The target is a DUF1857 family protein from Gammaproteobacteria, and the binder is a nanobody.

Target sequence: MLHFEHTIVINEPRQPAHERIDIESLWKALLFRARYPGHFNPALKCRLLNEQENSFTRVIIAGEMELHDEVTLIPGQEIRTLIDGRHQSMHAESVTRIEQPAPGVLQIRFIYRRDSLGEQGGIDADAYLKSAYVQNDREAVATIREMIAHGWSAAHM

Starting nanobody, numbered straight along the chain rather than by an antibody scheme: EVQLAESGGGLVEPGGSLRLSCAASGRTSGISNMGWGRQAPGKQRELVATISSRGSTYYVDSVKGRFTISRDNAKNTVYLQMNSLKPEDTAVYYCNAVTWSGFIIIGISWGQGTQVTVSS

Every structure and binding effect described here is inferred by computation; none has been observed in an experiment.

## Variant 1: S101M

S101M, in the nanobody's CDR3 loop, is predicted to strengthen binding, and it becomes the incumbent. In the starting model, S101 makes only light contact with the target's I60, A62 and L67. M101 packs against all three and also reaches I61, M65 and E66. Apart from E66, this is a nonpolar patch, much of it on the target's strands. Serine is small and polar, so it has little to offer such a surface. The likely reason for the gain is that methionine's long, nonpolar side chain covers far more of it.

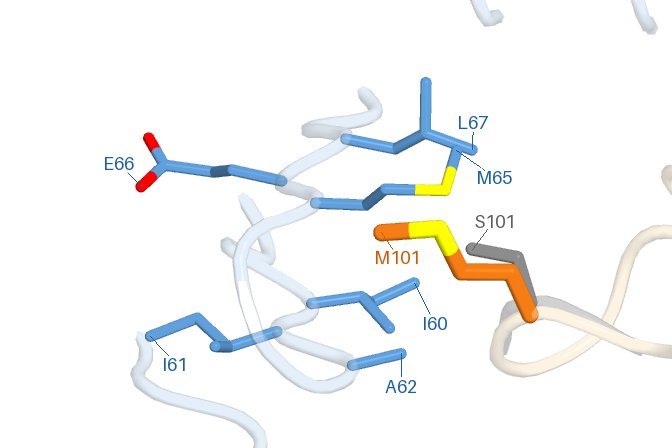
Close-up of S101M, with the old side chain in gray, the new one in orange and the target's I60, I61, A62, M65, E66 and L67 in blue. Throughout, dashed lines are the polar contacts of just the one model drawn; the description keeps to bonds found in a majority of the models.

## Variant 2: I104M

I104M, also in CDR3, is predicted to be harmful, so the incumbent keeps its isoleucine. I104 sits against the target's I83, M90 and A92, three nonpolar residues. M104 still packs on I83 and A92 but loses M90, and it turns toward S94, Y112 and Y133 instead. The number of neighbors does not fall, so lost contact alone is a poor explanation. One possible reason is polarity: the methionine gives up a fully nonpolar neighbor for residues that carry hydroxyl groups.

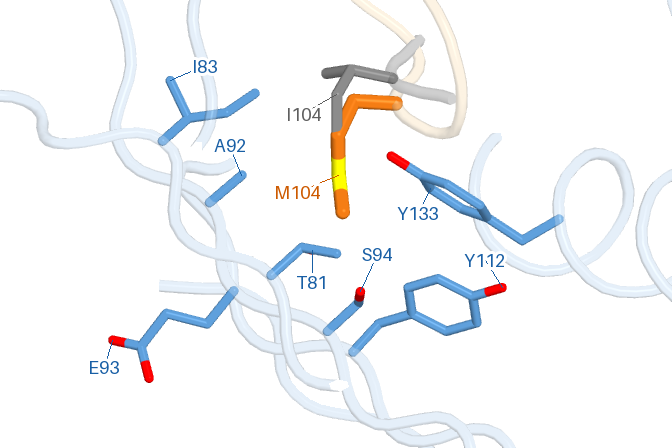
Close-up of I104M beside the target's T81, I83, A92, E93, S94, Y112 and Y133.

## Variant 3: G30S/I104M

G30S/I104M pairs a CDR1 change with the CDR3 change just described, and it is expected to hurt binding badly. The incumbent stays. Residue 30 has no lasting contact with the target, either as glycine or as serine. M104 again packs on the target's I83, A92, S94 and Y133 and again loses M90. Elsewhere, the binder's T50 gains a hydrogen bond to Q135, while R54 loses one to T143. I104M was already predicted to be harmful alone, but the drop here is larger, and the contacts do not show why adding S30 should deepen it.

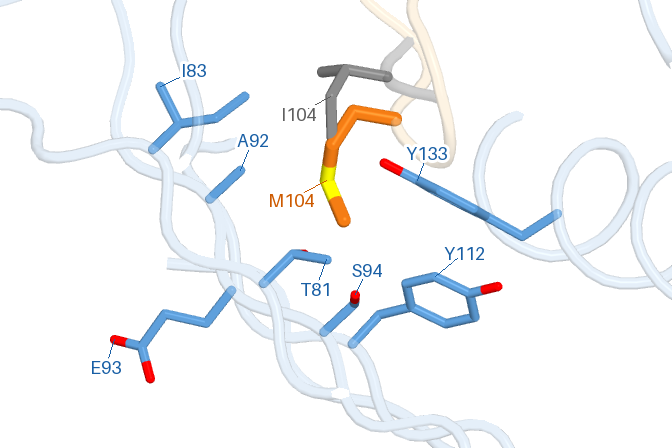
Close-up of I104M in the G30S/I104M variant, beside the target's T81, I83, A92, E93, S94, Y112 and Y133.

## Variant 4: S52T

S52T, in CDR2, is predicted to be harmless but no improvement, so the incumbent is unchanged. S52 packs on the target's Q135 and hydrogen-bonds to E139, both on a helix. T52 keeps both interactions and adds some packing against E139. That fits the chemistry: threonine has the same hydroxyl group as serine plus one extra methyl group, so it can play the same polar role. Small shifts in CDR3, where M101 loses A62 and F103 exchanges P37 for A34, come with no predicted net effect.

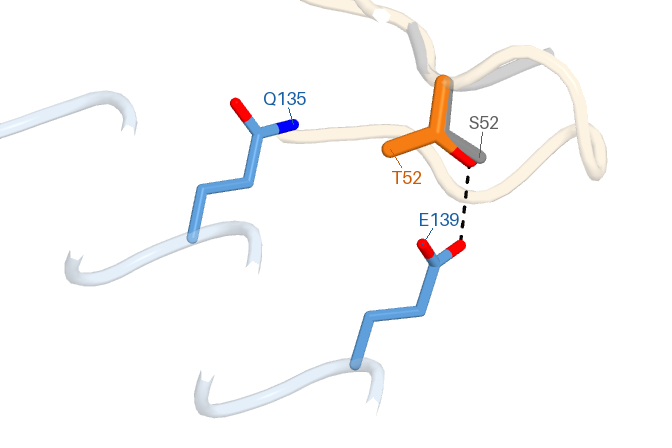
Close-up of S52T beside the target's Q135 and E139, with the old binder laid onto the new pose.

## Variant 5: F103G

F103G, in CDR3, is predicted to weaken binding, and the incumbent stays. F103 packs its aromatic ring against the target's R33, P37 and R58. Glycine has no side chain to put there, and G103 is left with only faint contact to Y112 and Y133. I108 picks up packing on L129, which does not make up the difference in the prediction. The simplest inference is size: a large side chain fills this part of the interface, and glycine leaves it empty.

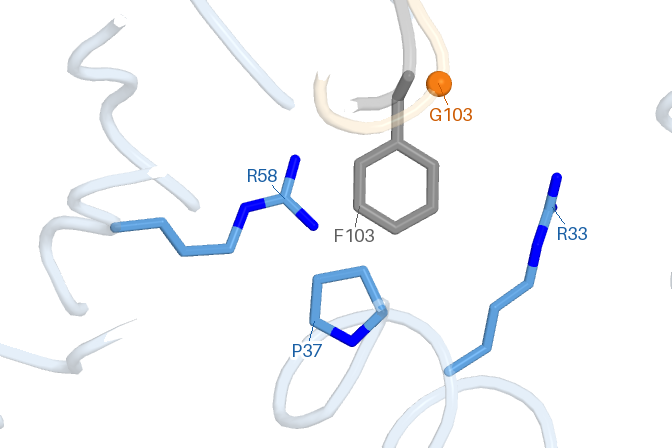
Close-up of F103G beside the target's R33, P37 and R58.

## Variant 6: I105D

I105D, at the next position in CDR3, is predicted to be severely harmful and is not carried forward. I105 does two jobs in the incumbent. Its backbone hydrogen-bonds to the target's R114 and Y133, and its side chain packs on L129 and Y133. D105 keeps the backbone bond to R114 but loses the one to Y133, along with the packing on L129. Several contacts appear elsewhere, including R27 on E64, yet they do not rescue the prediction. A charged side chain is probably a poor replacement for a nonpolar one beside a leucine.

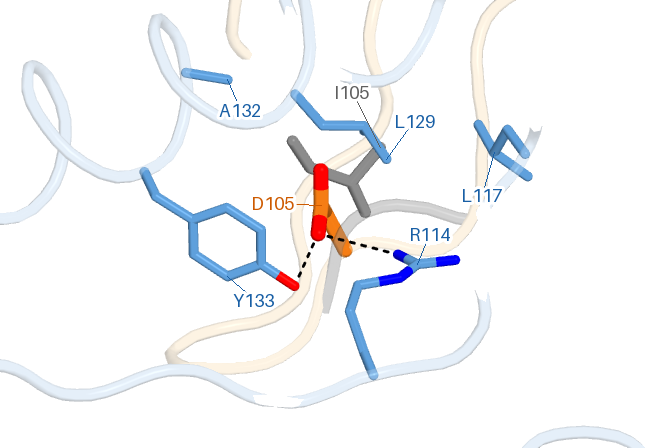
Close-up of I105D beside the target's R114, L117, L129, A132 and Y133.

## Variant 7: N33R/F103L

N33R/F103L changes one residue in CDR1 and one in CDR3, and it is expected to hurt binding badly. The incumbent stands. N33 only brushes the target's Y128 and A132, whereas the binder's new R33 packs on Q135 and hydrogen-bonds to it. At the other site, F103 packs on the target's R33, P37 and R58, but L103 has just light contact with R58 and Y133. The two effects cannot be separated here. Still, F103G was predicted to be harmful alone, so the loss of the large aromatic side chain is a reasonable suspect for part of the damage.

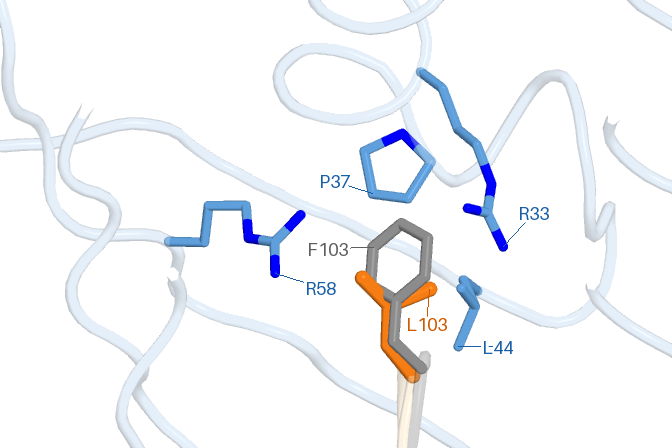
Close-up of F103L in the N33R/F103L variant, beside the target's R33, P37, L44 and R58.

## Variant 8: S32F/N33I/I104M

S32F/N33I/I104M, two changes in CDR1 and one in CDR3, is predicted to weaken binding, so the incumbent remains. S32 has no lasting contact, while F32 packs on the target's N136. N33's light touch on Y128 and A132 becomes firmer packing on A132 by I33. M104 reaches the target's E93, S94, Y112 and Y133 but once more loses M90. Both CDR1 positions therefore gain contact without a predicted benefit overall. I104M was predicted to be harmful alone and may account for the result, though this variant does not isolate any of its three changes.

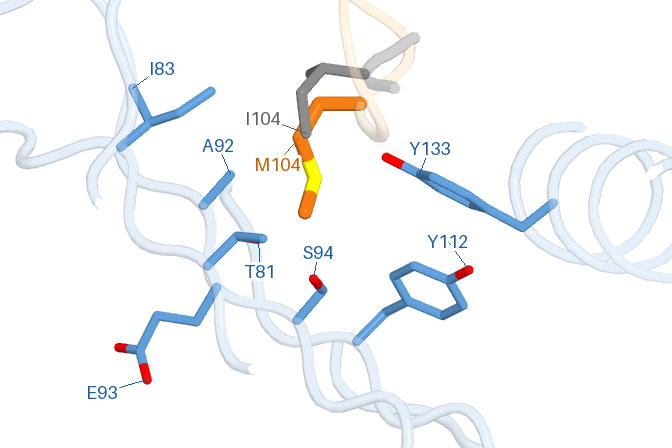
Close-up of I104M in the S32F/N33I/I104M variant, beside the target's T81, I83, A92, E93, S94, Y112 and Y133.

## Variant 9: W100I

W100I, in CDR3, is predicted to make no real difference, and the incumbent keeps its tryptophan. W100 packs on the target's A132, Y133 and N136, all on one helix. I100 holds on to N136 alone. Nearby shifts go both ways: S56 now packs on E139 and F103 gains A34 and T81, while F103 loses P37 and I104 loses M90. Tryptophan's broad aromatic surface looks impressive in the model, but the smaller isoleucine is predicted to serve about as well, perhaps because the other new contacts compensate.

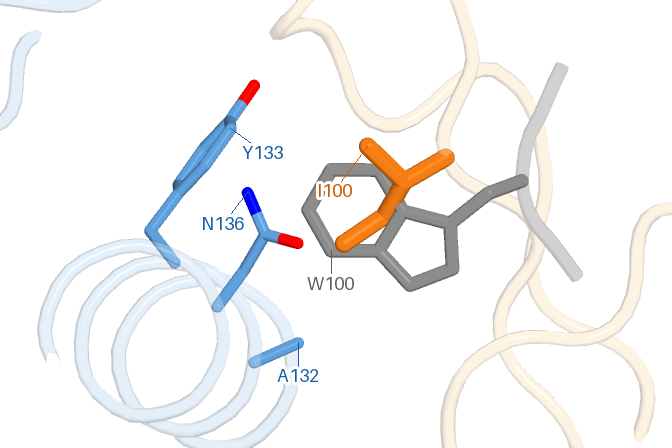
Close-up of W100I beside the target's A132, Y133 and N136.

## Variant 10: N33I/W100I

N33I/W100I, joining CDR1 and CDR3 changes, is predicted to be helpful, and both changes enter the incumbent. N33 touches the target's Y128 and A132 only lightly. I33 packs on A132 and Q135, while I100 keeps the contact with N136 seen before. The binder's T50 also gains a hydrogen bond to Q135, and V98 packs on A132. Since W100I alone was predicted to be neutral, the gain points to N33I, at least when I100 is beside it. A nonpolar side chain is a plausible match for the nonpolar A132.

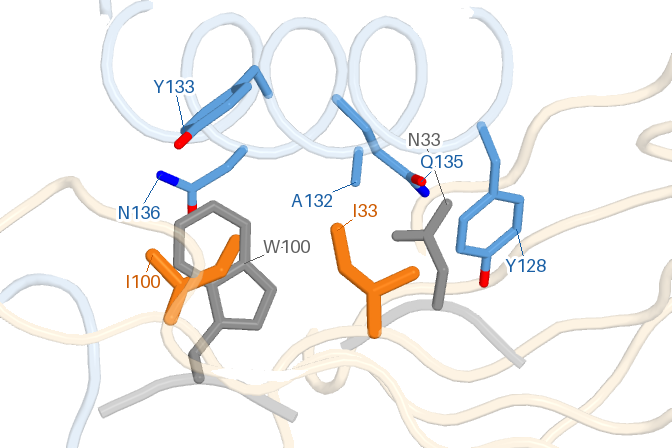
Close-up of N33I/W100I beside the target's Y128, A132, Y133, Q135 and N136.

## Variant 11: R54S/G102D/I105V

R54S/G102D/I105V, one change in CDR2 and two in CDR3, is predicted to be severely harmful. None is carried forward. R54 hydrogen-bonds to the target's T143; S54 bonds to E139 instead. G102 makes only slight contact, whereas D102 forms salt bridges with the target's R33 and R58, packs on P37 and makes a backbone hydrogen bond to N136. V105 keeps every contact of I105. The opposite charges at D102 would suggest a gain, so the contacts at the changed positions do not explain the outcome. S56 does lose its hydrogen bond to Q135 and its packing on E139.

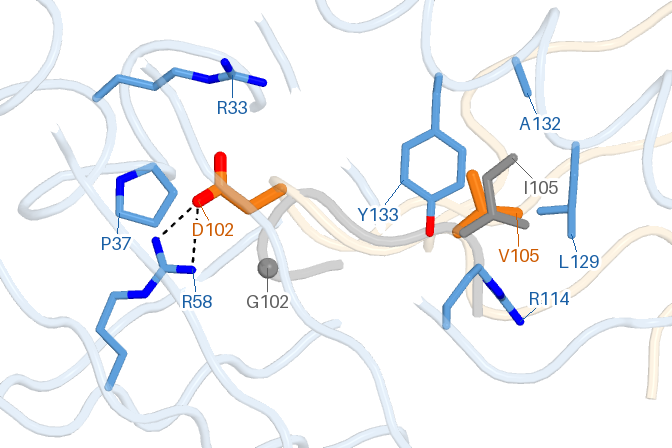
Close-up of G102D and I105V in the R54S/G102D/I105V variant, beside the target's R33, P37, R58, R114, L129, A132 and Y133.

## Variant 12: R54T/G102D/I108F

R54T/G102D/I108F, again spread over CDR2 and CDR3, is expected to hurt binding badly, leaving the incumbent in place. T54 exchanges the bond to the target's T143 for one to E139. D102 pairs with R58 but now lies close to D69, which has the same negative charge. F108 packs on L117, A125 and Y128, giving up the L129 contact of I108. F103 also loses A34 and R58. Repulsion between D102 and D69 may contribute, but it was not seen in the previous variant, and no single change can be blamed.

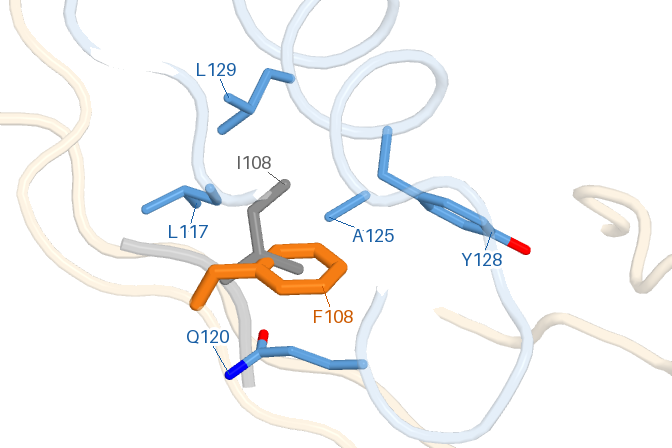
Close-up of I108F in the R54T/G102D/I108F variant, beside the target's L117, Q120, A125, Y128 and L129.

## Variant 13: R27K/T50D/G102Q

R27K/T50D/G102Q, with one change in each CDR, is predicted to weaken binding greatly, and the incumbent stays. K27 gains a salt bridge to the target's E64, where R27 had only light contact. D50 bonds to S131 instead of Q135. Q102 packs on P37 and makes a backbone hydrogen bond to N136, just as D102 did. Here R54 is intact, and even pairs with E139, so its loss cannot explain all three of these poor predictions. What they share is a side chain at position 102, where its bulk may be unwelcome, though that change is never isolated.

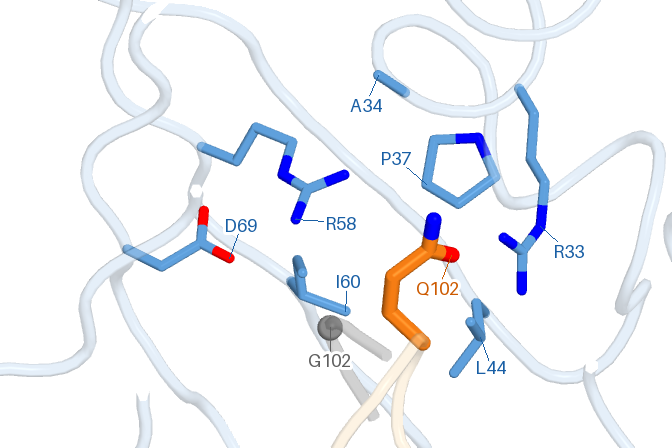
Close-up of G102Q in the R27K/T50D/G102Q variant, beside the target's R33, A34, P37, L44, R58, I60 and D69.

## Variant 14: N96E

N96E, near the start of CDR3, is predicted to be harmless, with no gain to carry forward. Both N96 and E96 touch the target's Y128 only lightly. Further away, S29 gains packing on A62 and R54 loses its hydrogen bond to T143. Glutamate brings a negative charge, but the model shows it forming no new charge pair. With so little contact before or after, a neutral prediction is unsurprising.

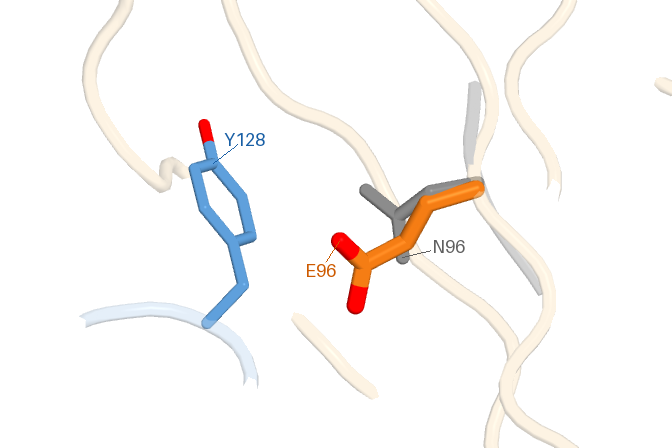
Close-up of N96E beside the target's Y128.

## Variant 15: M101A

M101A, in CDR3, is predicted to be severely harmful, so the incumbent keeps its methionine. M101 packs across the target's I60, I61, A62, M65, E66 and L67. A101 has only faint contact with L44, I60, A62 and L67. S56 also loses hydrogen bonds to Q135 and E139, while S32 gains one to N41. Alanine is nonpolar too, so polarity is not the issue. It is simply too short to cover the patch, which agrees with the predicted gain when methionine first replaced serine here.

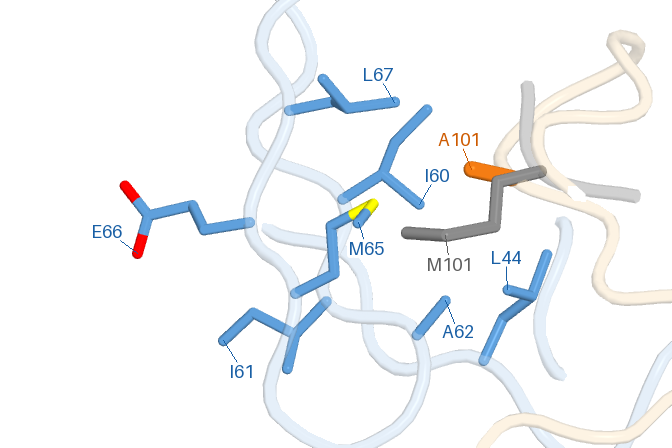
Close-up of M101A beside the target's L44, I60, I61, A62, M65, E66 and L67.

## Variant 16: R27Q/T57I/Y58V

R27Q/T57I/Y58V, one change in CDR1 and two in CDR2, is predicted to strengthen binding, and all three enter the incumbent. R27 has light contact with the target's E64 and M65; Q27 packs on M65. I57 touches Q135 as lightly as T57 did. V58 packs on Q135, where Y58 made only slight contact with it and S131. R54, itself unchanged, now packs on F40. Firmer contact at 27 and 58 may help, but the three changes come together and none can claim the credit.

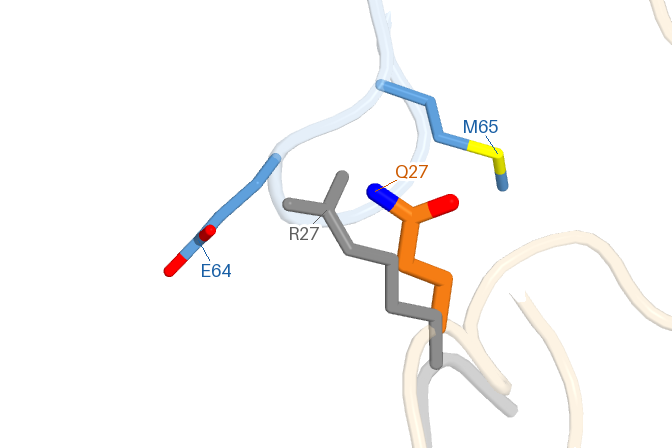
Close-up of R27Q in the R27Q/T57I/Y58V variant, beside the target's E64 and M65.

## What this target wants from a binder

The last variant is the overall best. It carries R27Q, N33I, T57I, Y58V, W100I and S101M, and is predicted to bind far better than the starting nanobody.

Final sequence: EVQLAESGGGLVEPGGSLRLSCAASGQTSGISIMGWGRQAPGKQRELVATISSRGSIVYVDSVKGRFTISRDNAKNTVYLQMNSLKPEDTAVYYCNAVTIMGFIIIGISWGQGTQVTVSS

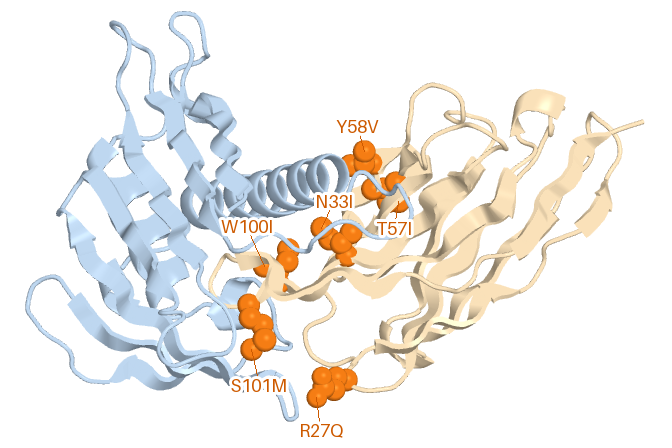
The whole final complex, with the target in pale blue, the binder in pale orange and the side chains that differ from the start as orange spheres.

The predictions favor a CDR3 that presents nonpolar side chains. Position 101 has the clearest case: it wants a long one, such as methionine, over the target's I60, I61, A62, M65 and L67, and both serine and alanine fall short. Position 103 favors phenylalanine against R33, A34 and R58; glycine is predicted to be harmful, and leucine did poorly only in company. Isoleucine is the better choice over methionine at 104, and at 105 a nonpolar side chain beside L129 is favored over aspartate. At 100, isoleucine is expected to do as well as tryptophan.

On the target's helix, a nonpolar residue at 33 suits A132, with the best evidence coming alongside I100. CDR2 supplies polar contacts: T50 and S56 with Q135, S52 with E139, and R54 with E139 and T143. Serine and threonine look interchangeable at 52.

The predictions advise against shrinking 101 or 103 and against placing a negative charge at 105. Leaving glycine at 102 also seems prudent, since every variant that replaced it fared very badly, though always with other changes. Finally, new hydrogen bonds or salt bridges are no guarantee: several variants gained them and were still predicted to bind worse.